The target is an IrrE N-terminal-like domain-containing protein.

Target sequence: MKGLSHLEEEVKKIYTKINMLTPEAIDMELMAASLKIWLHFERRPSFVFCVNDSYSMVIDKRLNKKQQWEEFGHELCHVIKHYGNQFDMHELFRELQEYQANSFMYHFCVPSFMLQKLNLPSLQSEAIKLIGDTFNVTYSFAAARLEMFRRKSFAFALYENTLKHIN

Starting minibinder sequence: PSERIREMLAAVFPGYFEHNPGDSNEELLGFLKRALAQQRDRLERFKARGVDPEIVAVVQEIVDNLEELIEALKEEMS

Modelled complex:
């Protein structure tokens, strides 16, 4: 995949700012501290809150480490986008916010600029295992992310083929 | 908890009572002690790793604020 979307560029900017440029450099607690987020673990559903540039994040201690990383990515979207100041919420508006947070989560936990550097096997099960092991995410999470990644790669290949026929 | 404690808590952990409505002072104290233990452990690990002093200072500030809040809460509970 050659071009990065706006979301993918924003994720890359975050990782660049905190100097975590490889999957092996990813450290959730260090990342939270670098972003001035008060990270805590408690036996309750995860949440985040912000007042005057002060952020607190609670990650559900009942989850395994891979699930906690995925939850961190989901809650981080709220920190970056400041969801708390919307007018009257109803179910559709909430669903759209959760959709955006889920998309952010997949791209944050498995960043495109790092994923592009992996030599992914052609066999899907092997690619899923490599992504899950490399980025410390569950295999179901890795599968969803791989589908997103390959769909974009396919669309880009179609675009380049179209340009060839024009010329 | 008193208004003073709520104001101190809002500076440290905004949104606590929105996610923990009706928590007693004892429940809040328990939460704060657990948070402090986590932050002290993180501070020690970061220092041992030679993490950037500016980042260490962020965690140190969190520890200091939690200690102050815990002491204030204990005084109001006595």
């Amino acid at each position: 995949m050659k071009g990065l979307s706006h979301l993918e560029e924003e994720v890359k900017k975050i990782y660049t700012k905190i100097n975590m440029l490889t999957p092996e450099a990813i450290d959730m607690e260090l990342m939270a501290a670098s972003l001035k987020i008060w990270l805590h673990f408690e036996r309750r559903p995860s949440f985040v809150f912000c007042v005057n540039d002060s952020y607190s994040m609670v990650i559900d201690k009942r989850l395994n480490k891979k699930q906690q990383w995925e939850e961190f990515g989901h809650e981080l979207c709220h920190v970056i986008k400041h969801y708390g100041n919307q007018f009257d919420m109803h179910e559709l508006f909430r669903e759209l916010q959760e959709y955006q947070a889920n998309s952010f989560m997949y791209h944050f936990c498995v960043p495109s600029f790092m994923l592009q550097k992996l030599n992914l096997p052609s066999l899907q099960s092997e690619a899923i295992k490599l992504i899950g092991d490399t980025f410390n995410v569950t295999y179901s999470f890795a599968a969803a992310r791989l589908e997103m990644f390959r769909r974009k790669s396919f669309a880009f290949a179609l675009y380049e083929n179209t340009l060839k026929h024009i010329n | 908890p008193s208004e003073r404690i709520r104001e101190m808590l809002a500076a440290v952990f905004p949104g606590y009572f929105e996610h923990n409505p009706g928590d007693s002072n004892e429940e809040l104290l328990g939460f704060l002690k657990r948070a402090l233990a986590q932050q002290r452990d993180r501070l020690e690990r970061f220092k041992a790793r030679g993490v950037d002093p500016e980042i260490v200072a962020v965690v140190q500030e969190i520890v200091d604020n939690l200690e102050e809040l815990i002491e204030a809460l204990k005084e109001e509970m006595s």

Nothing was measured in a lab: the structures were predicted, and each outcome reflects how the model rated the interface.

## Variant 1: I62K

I62K, in the binder's third helix, was predicted to improve binding and became the parent. Lysine lay against the target's Trp38 just as isoleucine had, which its long aliphatic stem allows. Elsewhere, binder Gln39 lost contact with target His40. Neither observation explains the gain.

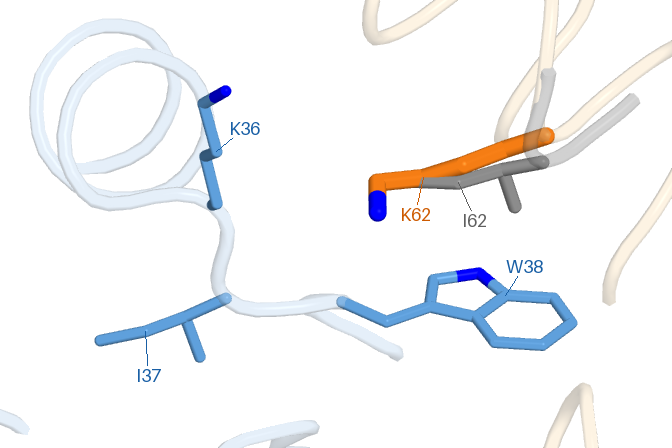
The I62K mutation, with the old side chain in gray, the new one in orange, and target Lys36, Ile37 and Trp38 in blue. Each close-up shows one of several predicted models, with close polar atoms joined by dashes; only those that persist from model to model count as bonds in the text.

## Variant 2: V12T+F13M+E27D

Predicted binding was stronger with V12T+F13M+E27D, and all three mutations were carried forward. In helix 1, Val12 had grazed the target's Trp38, whereas Thr12 brushed its Phe49 and Val51. Phe13 had rested on target Phe47, Ser56 and Val58, but Met13 found no lasting partner. Position 27, in helix 2, had none before or after.

Binder Asp23 gained a salt bridge to target Arg44 and binder Phe31 reached target Val58, while binder Pro14 left target Val51. These adjustments may account for the gain, but no single mutation can be credited.

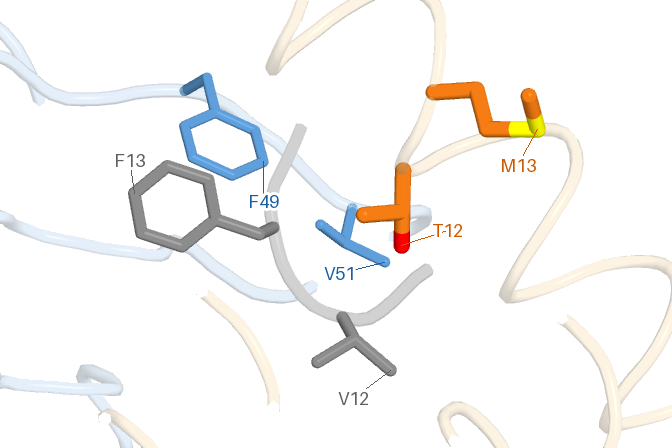
F13M and V12T near target Phe49 and Val51, with the old binder superposed on the new pose.

## Variant 3: F31M

F31M, in helix 2, ranked far lower than the parent and was dropped. The phenylalanine had covered His40, Glu42 and Val58 on the target's strands, while methionine only skimmed Glu42. The binder shifted, and although its Met13 and Pro14 picked up contacts, its Asp23 parted from target Arg44 and its Ala35 from target His40. A flexible hydrophobic chain apparently could not replace the broad, rigid ring.

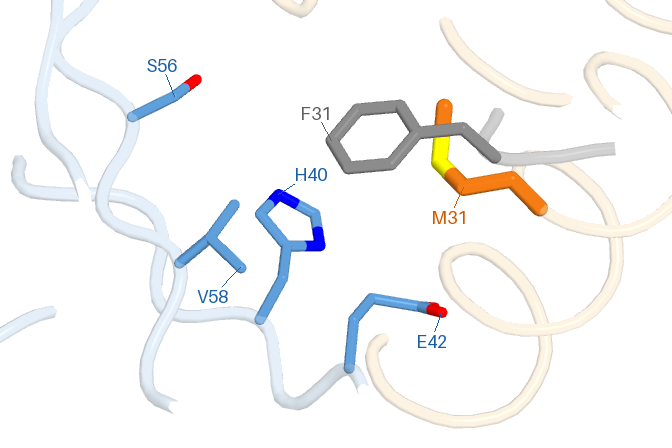
F31M with target His40, Glu42, Ser56 and Val58.

## Variant 4: F31A

F31A was predicted to bind much worse, so the parent stood. Alanine made no persistent contact where the ring had been, and the pose moved again. The Asp23 and Ala35 contacts were lost as before, along with the hydrogen bond from binder Gln39 to the backbone of target Leu39. New contacts from helix 1 did not compensate, suggesting that Phe31 helped seat helix 2 as a whole.

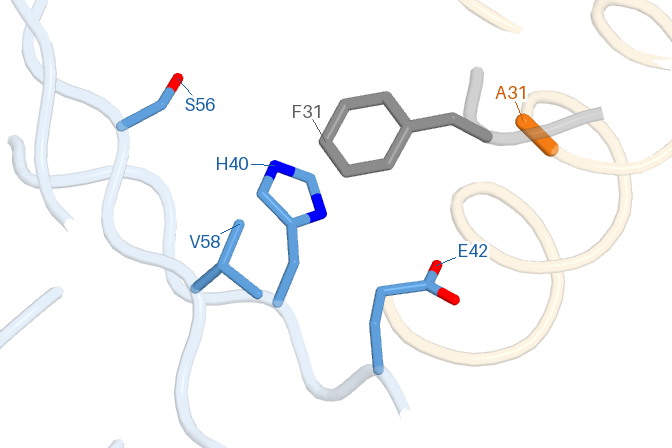
F31A beside target His40, Glu42, Ser56 and Val58.

## Variant 5: F31D

F31D was predicted to impair binding severely and was not kept. The binder could not be placed reliably, so there were no new contacts to interpret. Aspartate removes the ring and would put a negative charge near the target's Glu42. Repulsion may have contributed, but loss of the ring is what all three substitutions shared.

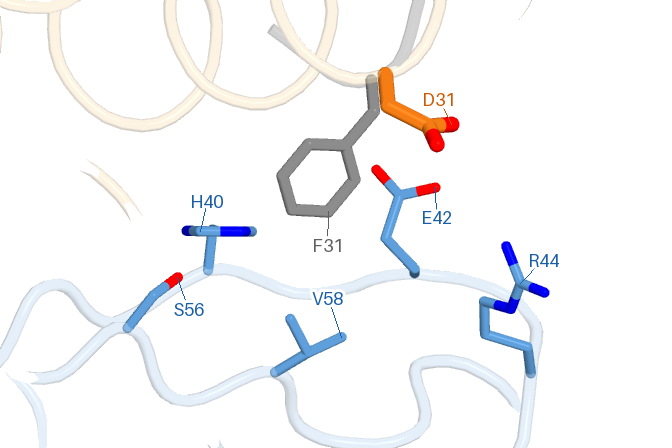
F31D superposed on the parent's pose, with target His40, Glu42, Arg44, Ser56 and Val58.

## Variant 6: R42F+F46V+K62W

R42F+F46V+K62W left predicted binding about the same, and the parent was retained. In helix 2, Arg42 had formed a salt bridge with target Glu29 and a hydrogen bond to the backbone of target Leu39. Phe42 could do neither, but it covered the target's Glu29, Leu30 and Ala33, the patch vacated when binder Phe46 became valine. In helix 3, Trp62 kept lysine's contact with target Trp38 and spread onto Ala33, Lys36 and Ile37. Added packing may have offset the lost polar bonds, though the effects cannot be separated.

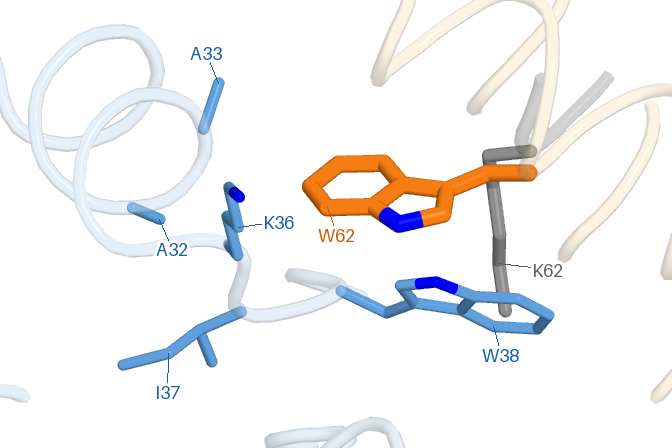
K62W with target Ala32, Ala33, Lys36, Ile37 and Trp38.

## Variant 7: K62I

The reversion K62I was expected to give a stronger binder, and this variant became the parent. Both side chains leaned on the target's Trp38, and binder Phe46 lost its contact with target Ala33. Isoleucine is a natural partner for an indole ring, yet the opposite mutation had ranked higher in variant 1. The preference may depend on the mutations acquired in between, or reflect variability in the predictions. The contacts do not settle it.

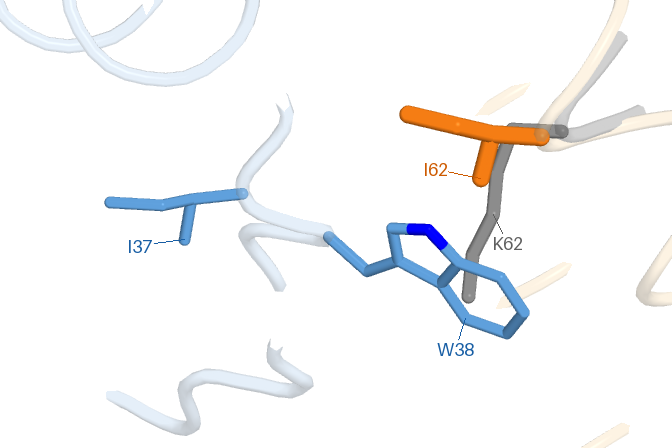
K62I next to target Ile37 and Trp38.

## Variant 8: N65S

N65S, in helix 3, ranked about level with the parent and was not adopted. Serine preserved asparagine's contact with the target's Trp38, so the amide seemed to offer nothing that a smaller polar group could not.

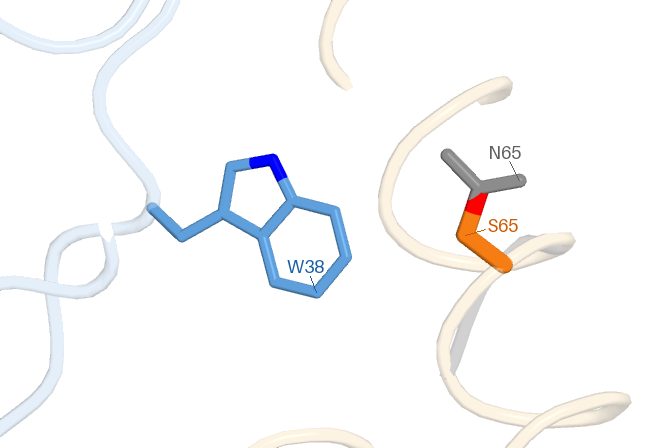
N65S and target Trp38.

## Variant 9: L66V

With L66V, one residue further along, predicted binding was essentially unchanged, and leucine stayed. Valine still reached the target's Trp38, suggesting that this contact could tolerate a shorter hydrophobic side chain.

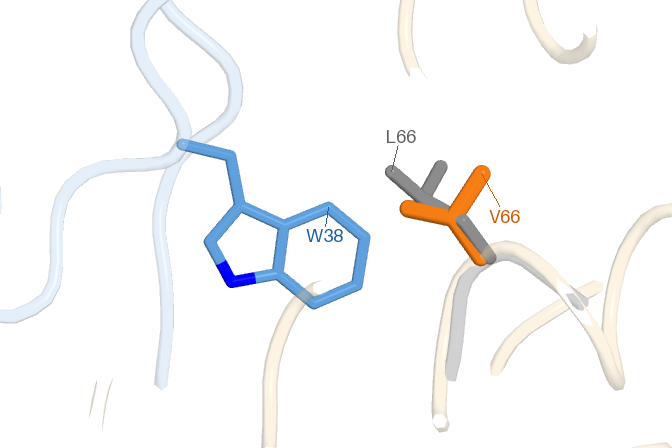
L66V beside target Trp38.

## Variant 10: A11F

A11F, in helix 1, was predicted to bind about as well as the parent and was set aside. Alanine had lightly touched the target's Cys50, Val51 and Asn52, and phenylalanine settled against them more fully. Binder Phe31 also gained contact with target Phe49. Covering more of this strand and loop brought no evident benefit.

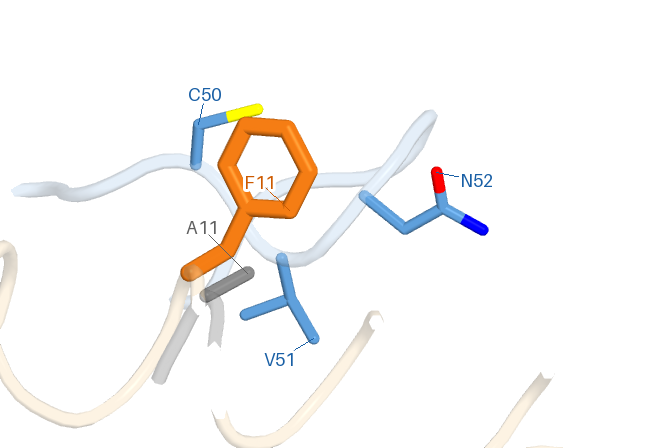
A11F with target Cys50, Val51 and Asn52.

## Variant 11: E7A

E7A, also in helix 1, made no clear difference to predicted binding and was not kept. Glutamate and alanine both made only glancing contact with the target's Asn52, as might be expected of a peripheral position. Binder Gln38 drew away from target His40 without apparent cost.

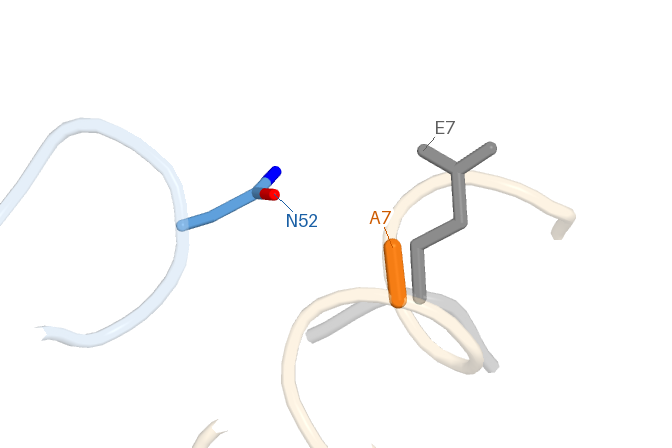
E7A near target Asn52.

## Variant 12: L66P

L66P was expected to be a far weaker binder and was discarded. Proline lost leucine's contact with the target's Trp38. Binder Ala35 and Leu36 now met that ring, but binder Met8 left it, and binder Gln39 lost its hydrogen bond to the target backbone. Since valine had been tolerated here, the likely cause was proline's backbone: lacking an amide hydrogen, it may have distorted helix 3 and the packing around it.

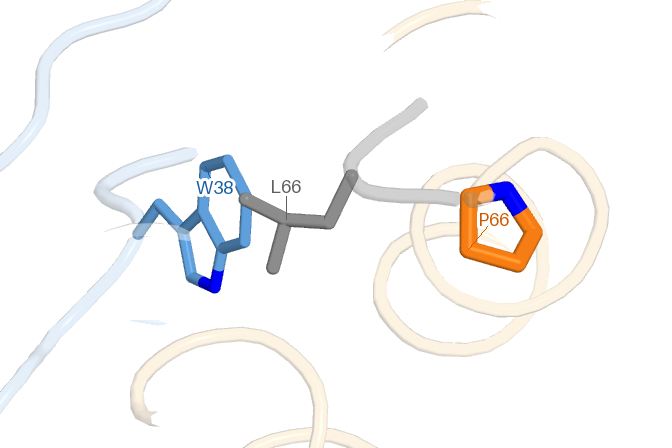
L66P with target Trp38.

## Variant 13: V59M

Predicted binding held roughly steady with V59M, in helix 3, and the parent was unchanged. Valine had scarcely reached the target's helical Ala33, whereas the longer methionine sat against it. Binder Val58 meanwhile lost contact with target Lys36, so one contact may simply have replaced another.

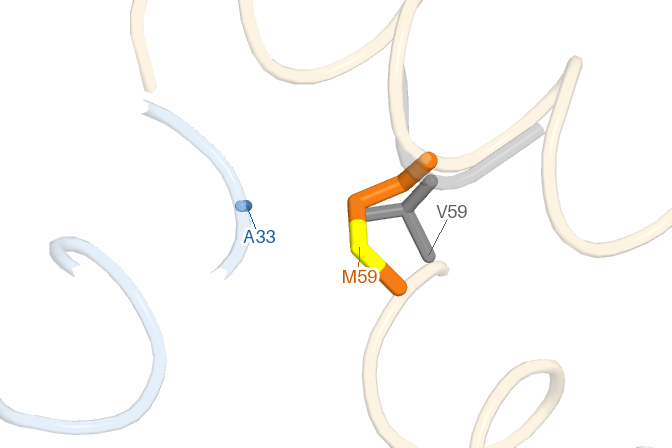
V59M and target Ala33.

## Variant 14: V59L

V59L ranked about the same as the parent and was not carried forward. Leucine also closed the gap to the target's Ala33, this time with no loss elsewhere. Together with the methionine result, this suggests that filling that space was worth little.

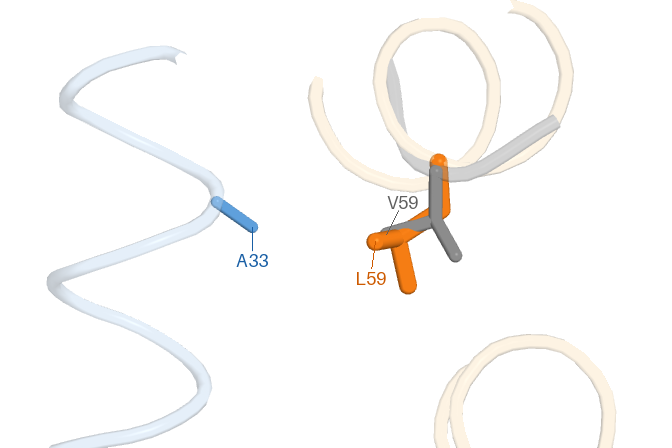
V59L beside target Ala33.

## Variant 15: M8G+R42Y+V58W

M8G+R42Y+V58W was predicted to bind worse, leaving the parent in place. In helix 1, glycine gave up Met8's contacts with target Trp38 and Val51. Tyr42 stayed against target Glu29 but lacked arginine's salt bridge and its hydrogen bond to target Leu39. In helix 3, Trp58 spanned the target's Ala33, Lys36, Ile37 and Trp38, where valine had met only Lys36.

The pose shifted, giving helix 1 some new contacts while binder Tyr16 and Asp23 lost their bonds to target Arg44. The losses, perhaps compounded by glycine's poor helix propensity, seemed to outweigh the added packing, but no one mutation can be blamed.

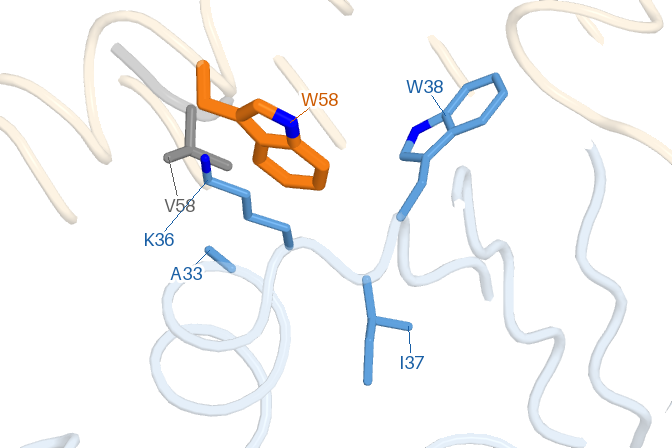
V58W with target Ala33, Lys36, Ile37 and Trp38.

## The final design

The best design was variant 7: PSERIREMLAATMPGYFEHNPGDSNEDLLGFLKRALAQQRDRLERFKARGVDPEIVAVVQEIVDNLEELIEALKEEMS

With position 62 back to isoleucine, it differed from the start only by V12T+F13M+E27D. It ranked far higher than the starting design, and its interface was predicted with confidence.

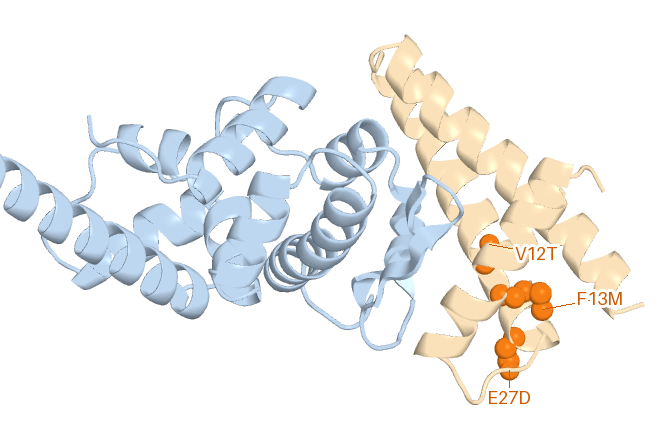
The final complex, with the target in pale blue, the binder in pale orange, and side chains that differ from the start as orange spheres.

## What this target wants

The predictions most clearly favored phenylalanine at binder position 31, lying across the target's His40, Glu42 and Val58. They also favored a largely hydrophobic surround for target Trp38, supplied by binder Met8, Ile62, Leu66 and Leu69, with serine tolerated at 65, valine at 66, and no consistent choice between isoleucine and lysine at 62. Binder Thr12, Met13 and Asp27 were favored as a set.

The remaining contacts of the best model were not tested individually. Binder Tyr16, Asn20 and Asp23 offered polar or acidic partners to target Arg44. Binder arginines met the target's acids: Arg34 with Glu42, Arg42 and Arg45 with Glu29, and Arg49 with Asp27. Binder Gln38, Gln39 and Arg42 hydrogen-bonded to the target's strand backbone at Leu39 and Phe41, while the binder's hydrophobic Phe46, Val51 and Ile55 covered target Leu30.

The predictions argued against small, flexible or acidic residues at binder position 31, proline at 66, and the combination M8G+R42Y+V58W. Larger side chains at 11 and 59 added contact without improving predicted binding.